Substitutions in an antibody Fv modelled against a DUF6894 domain-containing protein

The target is a DUF6894 domain-containing protein from Tardiphaga sp.

Target sequence (residues cited without a prefix): MAVMENFTPARMRCRTMPRFFFHFVAKTLLEDEAGATFPDAEKALLHARVMAAELAQNDLLAGCAIVVANEAEDELFEIPLTCWAS

Starting Fv (heavy chain H: and light chain L:, each numbered sequentially): VH: EVQLVESGGGLVKPGGSLRLSCAASGFTVSESSINWVRQAPGKGLEWVGRIKKKKYDTPTDYAAPVKGRFTISRDDSKNTLYLQMNSLKSEDTAVYYCTTSARRYGPPHKVDYWGQGTLVTVSS VL: QSVLTQPPSVSGAPGQRVTISCTGSSSNLRPGQPPYWYQQLPGTAPKLIIYGNRPASSGVPDRFSASKSGPSASLAITGLQAEDEADYYCQSNDFSGGGGRVFGTGTKVTVL

The predicted pose of the binder on its target:
Amino acid sequence: MAVMENFTPARMRCRTMPRFFFHFVAKTLLEDEAGATFPDAEKALLHARVMAAELAQNDLLAGCAIVVANEAEDELFEIPLTCWAS
Amino acid sequence: EVQLVESGGGLVKPGGSLRLSCAASGFTVSESSINWVRQAPGKGLEWVGRIKKKKYDTPTDYAAPVKGRFTISRDDSKNTLYLQMNSLKSEDTAVYYCTTSARRYGPPHKVDYWGQGTLVTVSS
Amino acid sequence: QSVLTQPPSVSGAPGQRVTISCTGSSSNLRPGQPPYWYQQLPGTAPKLIIYGNRPASSGVPDRFSASKSGPSASLAITGLQAEDEADYYCQSNDFSGGGGRVFGTGTKVTVL
């Protein structure tokens, strides 16, 4: 059947997956304006830890962190970039 | 320059209703998350609820003791937030604050702003 | 049922060090979750002074510091001054639910 179940406003409003934002915090702030959806905060935390590990390979990011926030701008997690080659 | 001013507090009987206002200046209410926090006389801080940025489908969340009785809304043309309180109980007696915080208010630091509060007294 | 427990009061002489504990359940102050600390001076609204282990603004004196170990957080004030006499609240963000803020029970700091 070629008929796709289309995303209607009412059907899209029934989505239950929460949205999380992954801000990069350094001497400045780079906000994640779009965010991404995850089943729960634990999955968002795992995503942030992967991001942090990848960014930590860059030696120029001393003292930086990934901050995970929700739609209410609550900062749920702060993940430091700790991989400076010492 | 960011300012929040609460108003509308007063004396109300149990079972009554009251609407609080939170007038904002120096930032746009519809693009911000704003929380209501209350403090009973001589007691600690208690989160009441919040409203999220206008662009989100599920804009409000409430603490369990007030869910179903309190409603947060906003009027974008007046840059003002409201807390509608129905079926009031003596345990709702408190100073009510509106508050907002974000890193964008003083990047990269987190900065908060609070109103001075408005007193609600529910007296039998 | 989420509660952050603080001592009701602590006191110290000017110049001394005081600490305020903040202890949560397993659903509060989880690994990676920053605690928040608010100061409320008499007759005023609360103000965020520390998030995680960082000052909330450049105006927070260096004598304020914070740490976290497991479900317990601690605020320390060194070089205690009369102006530090206030109520202090810790706060965490709800990790598992629909969100919200969980405040500590509050601690009154008295300067002797």

All structures and binding effects here are computed rather than measured, and may be mistaken.

Should H:Ser33Trp + H:Lys52Arg + L:Pro34Ile + L:Phe95Thr be adopted, the target is predicted to be held more weakly. H:Trp33 gives up the serine's hydrogen bonds to target Glu71 and Glu73, and H:Arg52 loses the lysine's salt bridge to Glu71. L:Ile34 gains contacts along Glu75 to Glu78, while L:Thr95 trades Glu42 for Leu76. The polar losses may outweigh these gains, and the starting design remains the baseline.

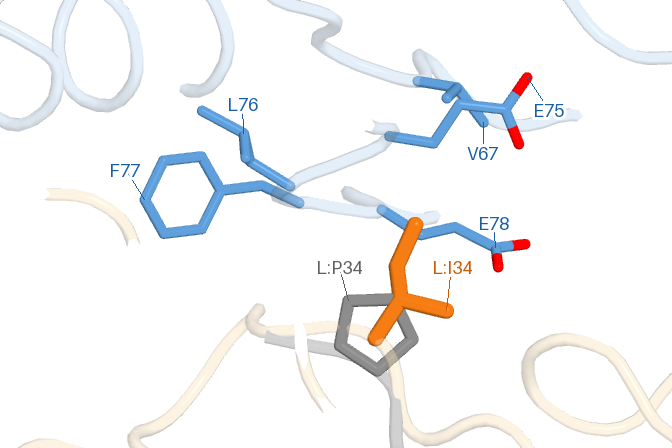
L:Pro34Ile near target Val67 and Glu75 to Glu78, with the old side chain gray, the new one orange and target residues blue. In every panel, a dashed line is a polar contact in that particular model; the text counts only contacts that most of the models share.

L:Pro34Ile alone probably leaves the Fv binding about as tightly, according to the prediction. In CDR-L1, proline touches only Phe77, whereas isoleucine lies along Glu75 to Glu78 and forms a backbone hydrogen bond with Leu76. Unlike proline, it has an amide hydrogen to offer the target strand. The richer contacts bring no clear gain, and the baseline stands.

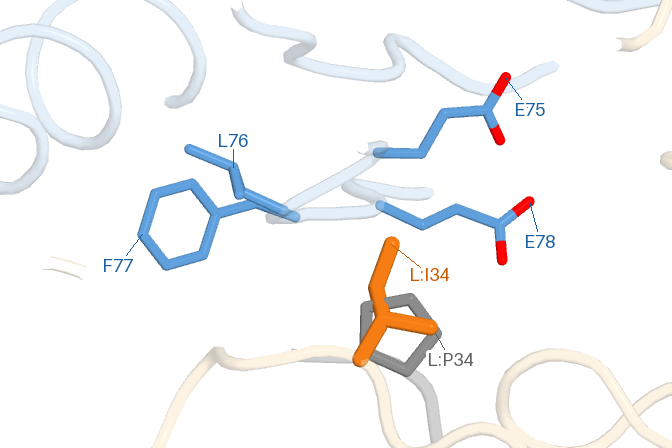
L:Pro34Ile beside target Glu75, Leu76, Phe77 and Glu78.

Set against the baseline, the L:Phe95Ile variant is predicted to bind tighter. This CDR-L3 side chain keeps its contact with Phe77 but exchanges Glu42 for Leu76. A compact aliphatic group plausibly fits this hydrophobic patch better than a ring pressed against a glutamate. The variant becomes the baseline.

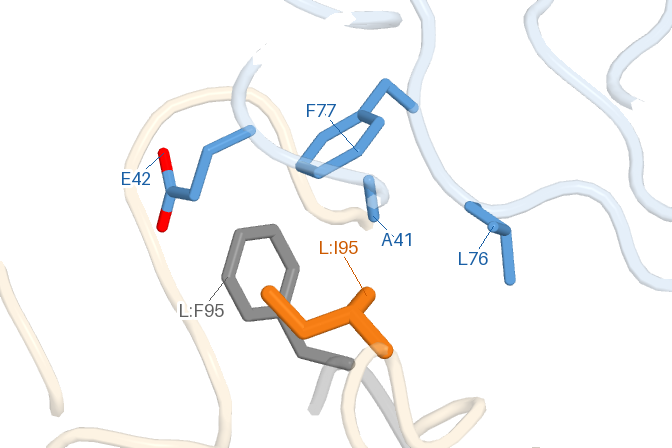
L:Phe95Ile with target Ala41, Glu42, Leu76 and Phe77.

If H:Lys110Arg + L:Pro34Ile + L:Asn93Phe + L:Gly99Ile is adopted, the computed hold on the target tightens. In CDR-H3, H:Arg110 keeps the salt bridge to Glu75 and adds a hydrogen bond to the Glu73 backbone. L:Ile34 again pairs with the Leu76 backbone. In CDR-L3, L:Phe93 gives up a hydrogen bond to the Glu75 backbone but reaches Leu76, and L:Ile99 meets Phe20 and Leu76 where glycine made no lasting contact.

Nearby, L:Ile95 leaves Leu76, L:Tyr51 gains a hydrogen bond to Glu75, and the L:Pro31 backbone gains one to Arg49. Enclosing Leu76 in hydrophobic side chains may drive the improvement, although no single substitution can be credited. All four are carried into the new baseline.

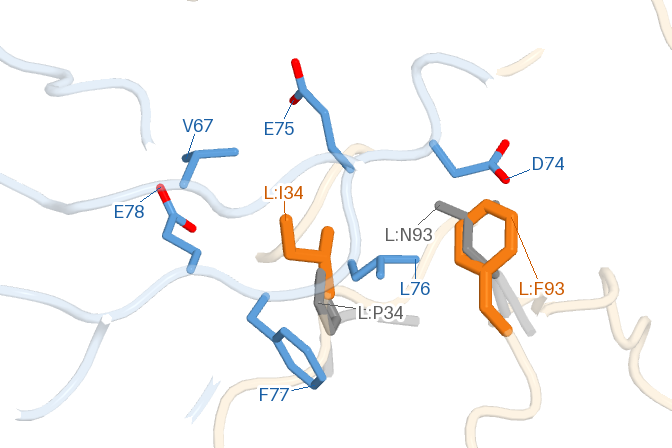
L:Pro34Ile and L:Asn93Phe with target Val67 and Asp74 to Glu78.

H:Ser33Leu + H:Tyr56Arg + H:Arg110Lys + L:Gly32Val is expected to leave the Fv binding far less tightly. H:Leu33 loses the hydrogen bond to the Ala72 backbone, and H:Arg56 swaps contact with Glu71 for a salt bridge to Glu73. H:Lys110 retains only the Glu75 salt bridge. L:Val32 reaches Leu45 and Phe77, while the L:Pro31 bond to Arg49 disappears. A looser grip on the acidic loop from Glu71 to Glu75 may contribute, and the baseline is kept.

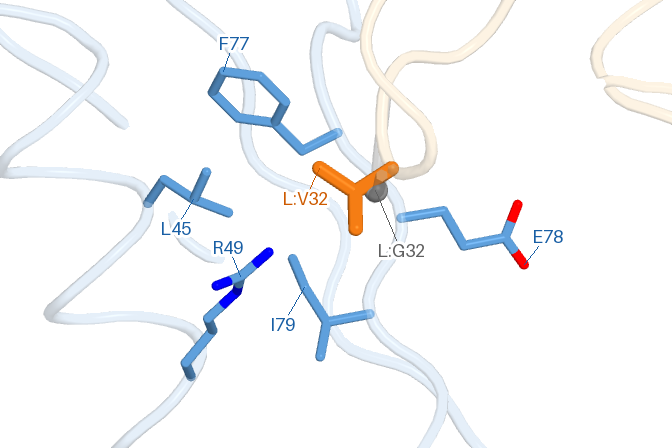
L:Gly32Val among target Leu45, Arg49 and Phe77 to Ile79.

The L:Gly32Glu variant and the baseline are predicted to bind about equally, so the glycine stays. Glutamate preserves the backbone hydrogen bond to Glu78, touches Leu45 and Phe77, and forms a salt bridge with Arg49. However, L:Pro31 loses its bond to Arg49 and the positive L:Arg30 comes close to that arginine, which may cancel the benefit.

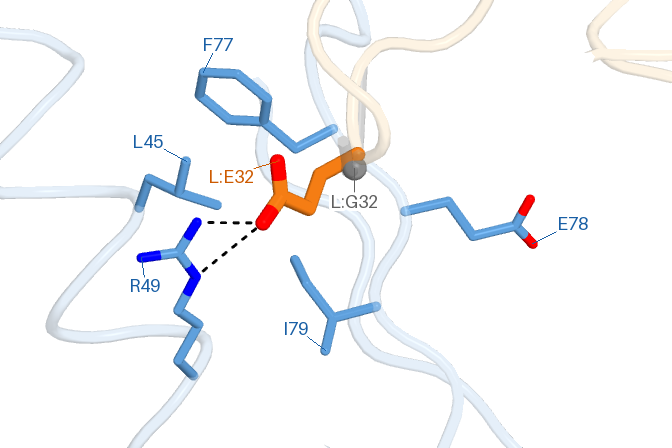
L:Gly32Glu among target Leu45, Arg49 and Phe77 to Ile79.

Should H:Ser33Gly + H:Lys53Met + L:Gly32Thr + L:Ile95Leu be adopted, a weaker hold is predicted. H:Gly33 only grazes the acidic loop, and H:Met53 still touches Glu73 but cannot form the lysine's salt bridge. L:Thr32 adds Leu45 and Phe77, again with loss of the L:Pro31 bond, while L:Leu95 contacts Ala41 and Phe77 as isoleucine does. The heavy-chain losses are a plausible cause, and the baseline is unchanged.

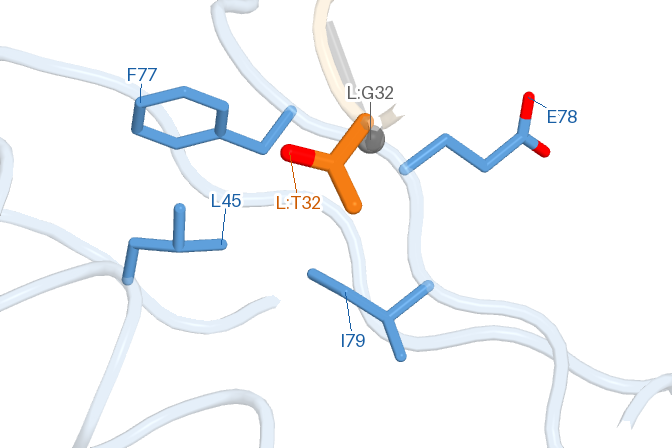
L:Gly32Thr with target Leu45, Phe77, Glu78 and Ile79.

In the model, H:Ser33Ala leaves the Fv binding just about as tightly. This CDR-H1 residue loses its hydroxyl bond to the Ala72 backbone, but rests against Ala72 and Glu73 and bonds to Glu73 through its own backbone. The hydroxyl therefore seems dispensable when a small side chain maintains contact. The baseline keeps serine.

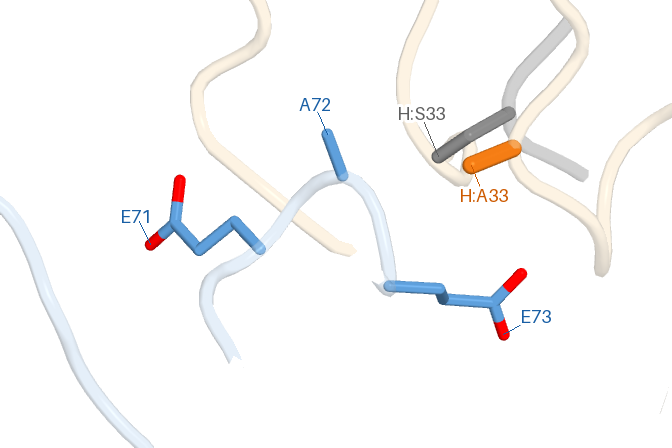
H:Ser33Ala beside target Glu71, Ala72 and Glu73.

Compared with the baseline, the L:Gly32Tyr variant has about the same predicted affinity and is not retained. The ring spreads over Leu45, Arg49 and Phe77 to Pro80, and the backbone bond to Glu78 persists. L:Pro31 once more loses Arg49, perhaps offsetting the added surface.

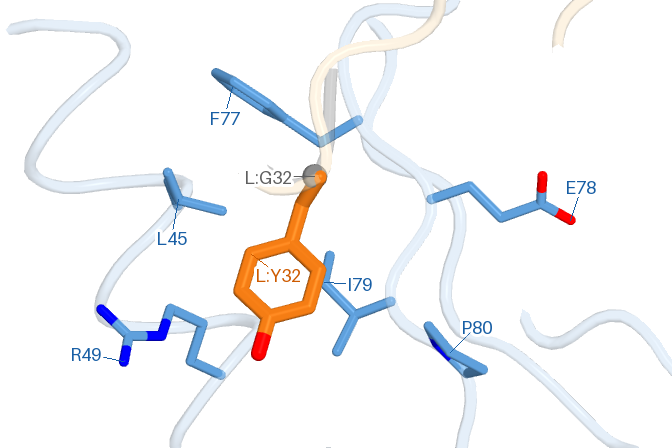
L:Gly32Tyr among target Leu45, Arg49 and Phe77 to Pro80.

If H:Lys52Arg is adopted alone, the target should be held about equally tightly in the model. Arginine in CDR-H2 reproduces the lysine's contacts with Glu71 and Ala72, including the Glu71 salt bridge. Its loss of that bridge in the first variant may thus reflect the different surroundings there. Lysine remains in the baseline.

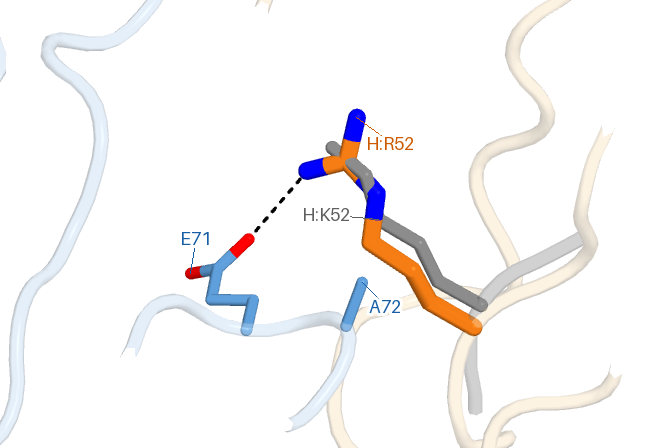
H:Lys52Arg beside target Glu71 and Ala72.

H:Arg103Trp + L:Gly32Asp + L:Arg54Glu + L:Phe93Arg is predicted to leave the Fv binding less tightly. H:Trp103 and L:Glu54 forfeit salt bridges to Glu75 and Glu78, respectively. L:Asp32 pairs with Arg49 but loses the backbone bond to Glu78, and L:Arg93 pairs with Asp74 but leaves Leu76. The new ion pairs apparently do not repay the lost bridges, strand pairing and hydrophobic contact. The baseline stands.

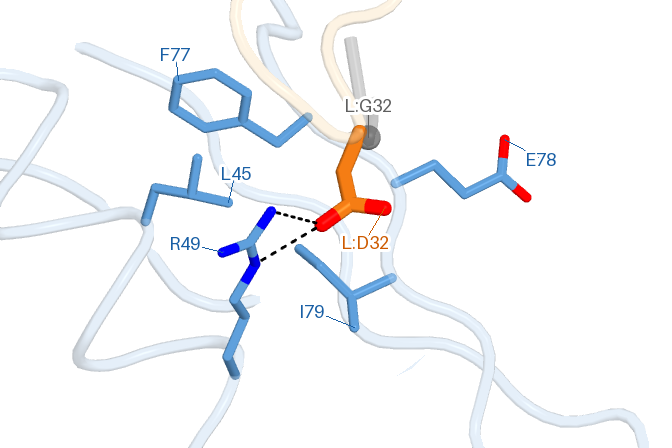
L:Gly32Asp among target Leu45, Arg49 and Phe77 to Ile79.

Between the H:Ser101Asn variant and the baseline, the computed binding is about the same. Serine at this CDR-H3 position has no persistent contact, whereas asparagine hydrogen-bonds to Asp74 and the Ala72 and Glu73 backbones. Such bonds may merely replace those made with water, and the substitution is not kept.

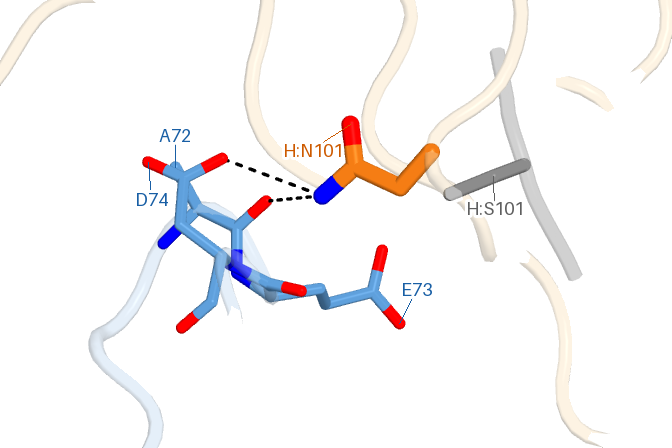
H:Ser101Asn beside target Ala72, Glu73 and Asp74.

Should H:Tyr56His + L:Pro31Arg + L:Tyr51Phe + L:Phe93Tyr be adopted, the modelled hold weakens. H:His56 adds a hydrogen bond to the Glu71 backbone, and L:Tyr93 adds one to Asp74 while still touching Leu76. L:Arg31 trades the Arg49 bond for a salt bridge to Glu42, and L:Phe51 loses the hydrogen bond to Glu75. These mixed changes do not clearly explain the decline, and the baseline is retained.

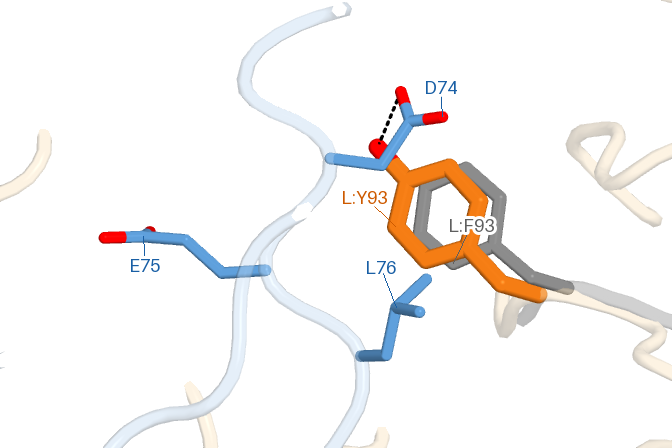
L:Phe93Tyr beside target Asp74, Glu75 and Leu76.

L:Tyr51Trp probably leaves predicted binding about where it is. Tryptophan at this framework position loses the hydrogen bond to Glu75 and hardly reaches that residue. Meanwhile H:Ser101 gains hydrogen bonds to Asp74 and the Ala72 backbone, possibly in compensation. Tyrosine stays in the baseline.

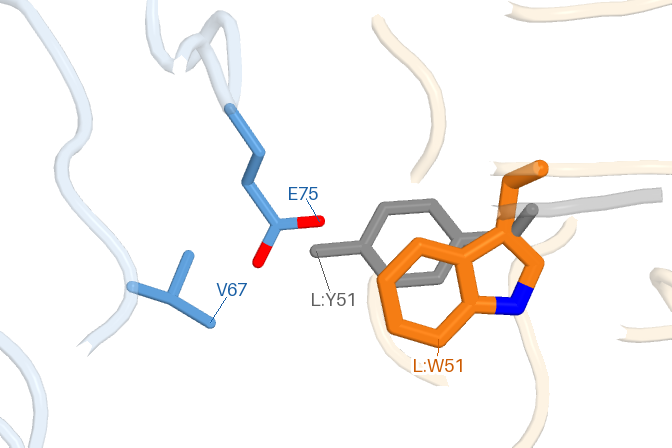
L:Tyr51Trp near target Val67 and Glu75.

Next to the baseline, the L:Gly32Ser variant is expected to bind about the same and is set aside. Serine keeps the backbone bond to Glu78 and adds contact with Phe77. As with every replacement of this glycine, L:Pro31 loses its bond to Arg49, suggesting that glycine permits a particular loop shape.

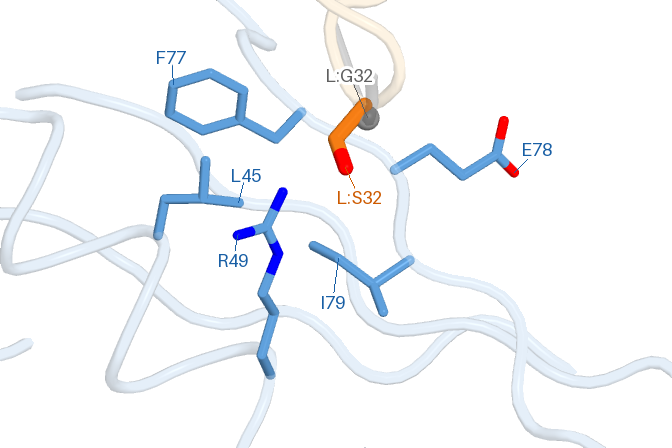
L:Gly32Ser near target Leu45, Arg49 and Phe77 to Ile79.

If H:Ser33Thr + H:Pro107Tyr + L:Tyr51Phe + L:Arg54Tyr is adopted, the predicted hold is about equally tight. H:Thr33 and L:Phe51 still touch Ala72 and Glu75, respectively, but lose their hydrogen bonds. In CDR-H3, H:Tyr107 keeps Val25 and Leu29 and exchanges Lys27 and Thr28 for Val67. L:Tyr54 replaces the Glu78 salt bridge with a hydrogen bond. The changes may be individually minor or may offset one another, and the baseline stands.

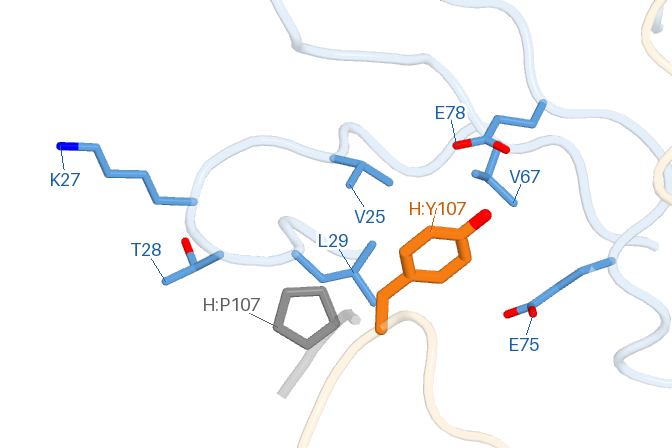
H:Pro107Tyr with target Val25, Lys27 to Leu29, Val67, Glu75 and Glu78.

H:Arg103Lys + L:Ile34Phe + L:Tyr51Trp + L:Ile95Ser is predicted to leave the Fv binding far less tightly. H:Lys103 shifts its salt bridge from Glu75 to Glu73, and L:Trp51 lacks the hydrogen bond to Glu75. Neither L:Phe34 nor L:Ser95 keeps a stable contact, so both leave Phe77 and the backbone pairing with Leu76 is lost. Since L:Tyr51Trp is tolerated alone, disruption along this strand is the likelier cause. The variant is not retained.

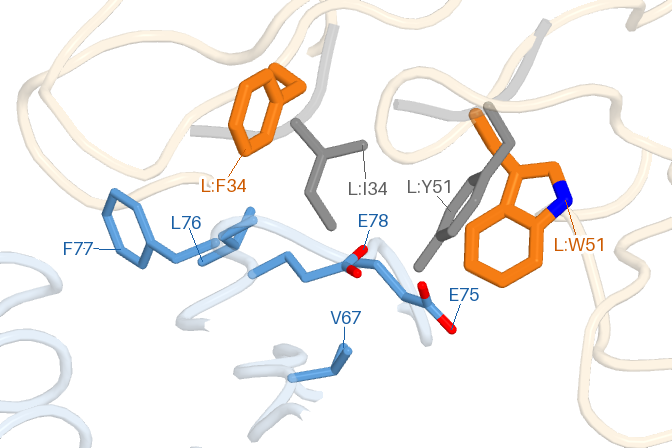
L:Ile34Phe and L:Tyr51Trp near target Val67 and Glu75 to Glu78.

The best design overall is the fourth variant, which differs from the start by H:Lys110Arg + L:Pro34Ile + L:Asn93Phe + L:Phe95Ile + L:Gly99Ile. It is predicted to bind far more tightly than the starting Fv, with a confidently modelled interface.

Final Fv: VH: EVQLVESGGGLVKPGGSLRLSCAASGFTVSESSINWVRQAPGKGLEWVGRIKKKKYDTPTDYAAPVKGRFTISRDDSKNTLYLQMNSLKSEDTAVYYCTTSARRYGPPHRVDYWGQGTLVTVSS VL: QSVLTQPPSVSGAPGQRVTISCTGSSSNLRPGQIPYWYQQLPGTAPKLIIYGNRPASSGVPDRFSASKSGPSASLAITGLQAEDEADYYCQSFDISGGIGRVFGTGTKVTVL

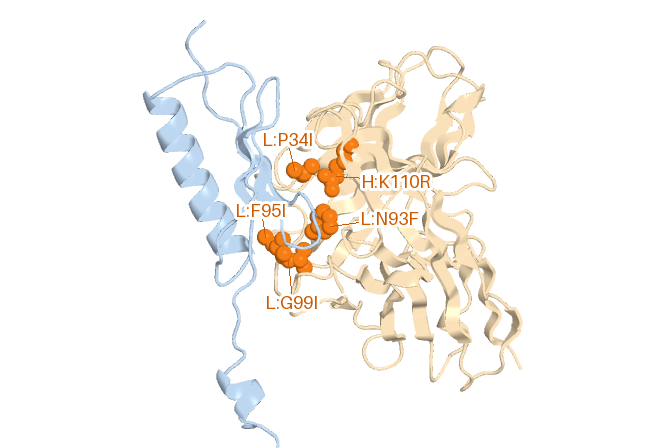
The final complex, with the target pale blue, the Fv pale orange and side chains that differ from the start as orange spheres.

The predictions favor hydrophobic light-chain contacts around target Leu76 and Phe77, supplied by L:Ile34, L:Phe93, L:Ile95 and L:Ile99, with backbone pairing from L:Gly32 and L:Ile34. Of these, only L:Ile95 brings a gain as an isolated substitution. They also favor positive side chains along the acidic stretch: H:Lys52 for Glu71, H:Lys53 for Glu73, H:Arg50 for Asp74, H:Arg103 and H:Arg110 for Glu75, and L:Arg54 for Glu78.

Small residues such as H:Ser33 or H:Ala33 suit the site beside Ala72, while larger side chains in place of L:Gly32 add contacts without predicted benefit. The changes to avoid, though seen only in combinations, are bulk in place of H:Ser33 or L:Ile34, small polar residues in place of L:Ile95, and removal or reversal of positive charge without a replacement bond to the target's acids.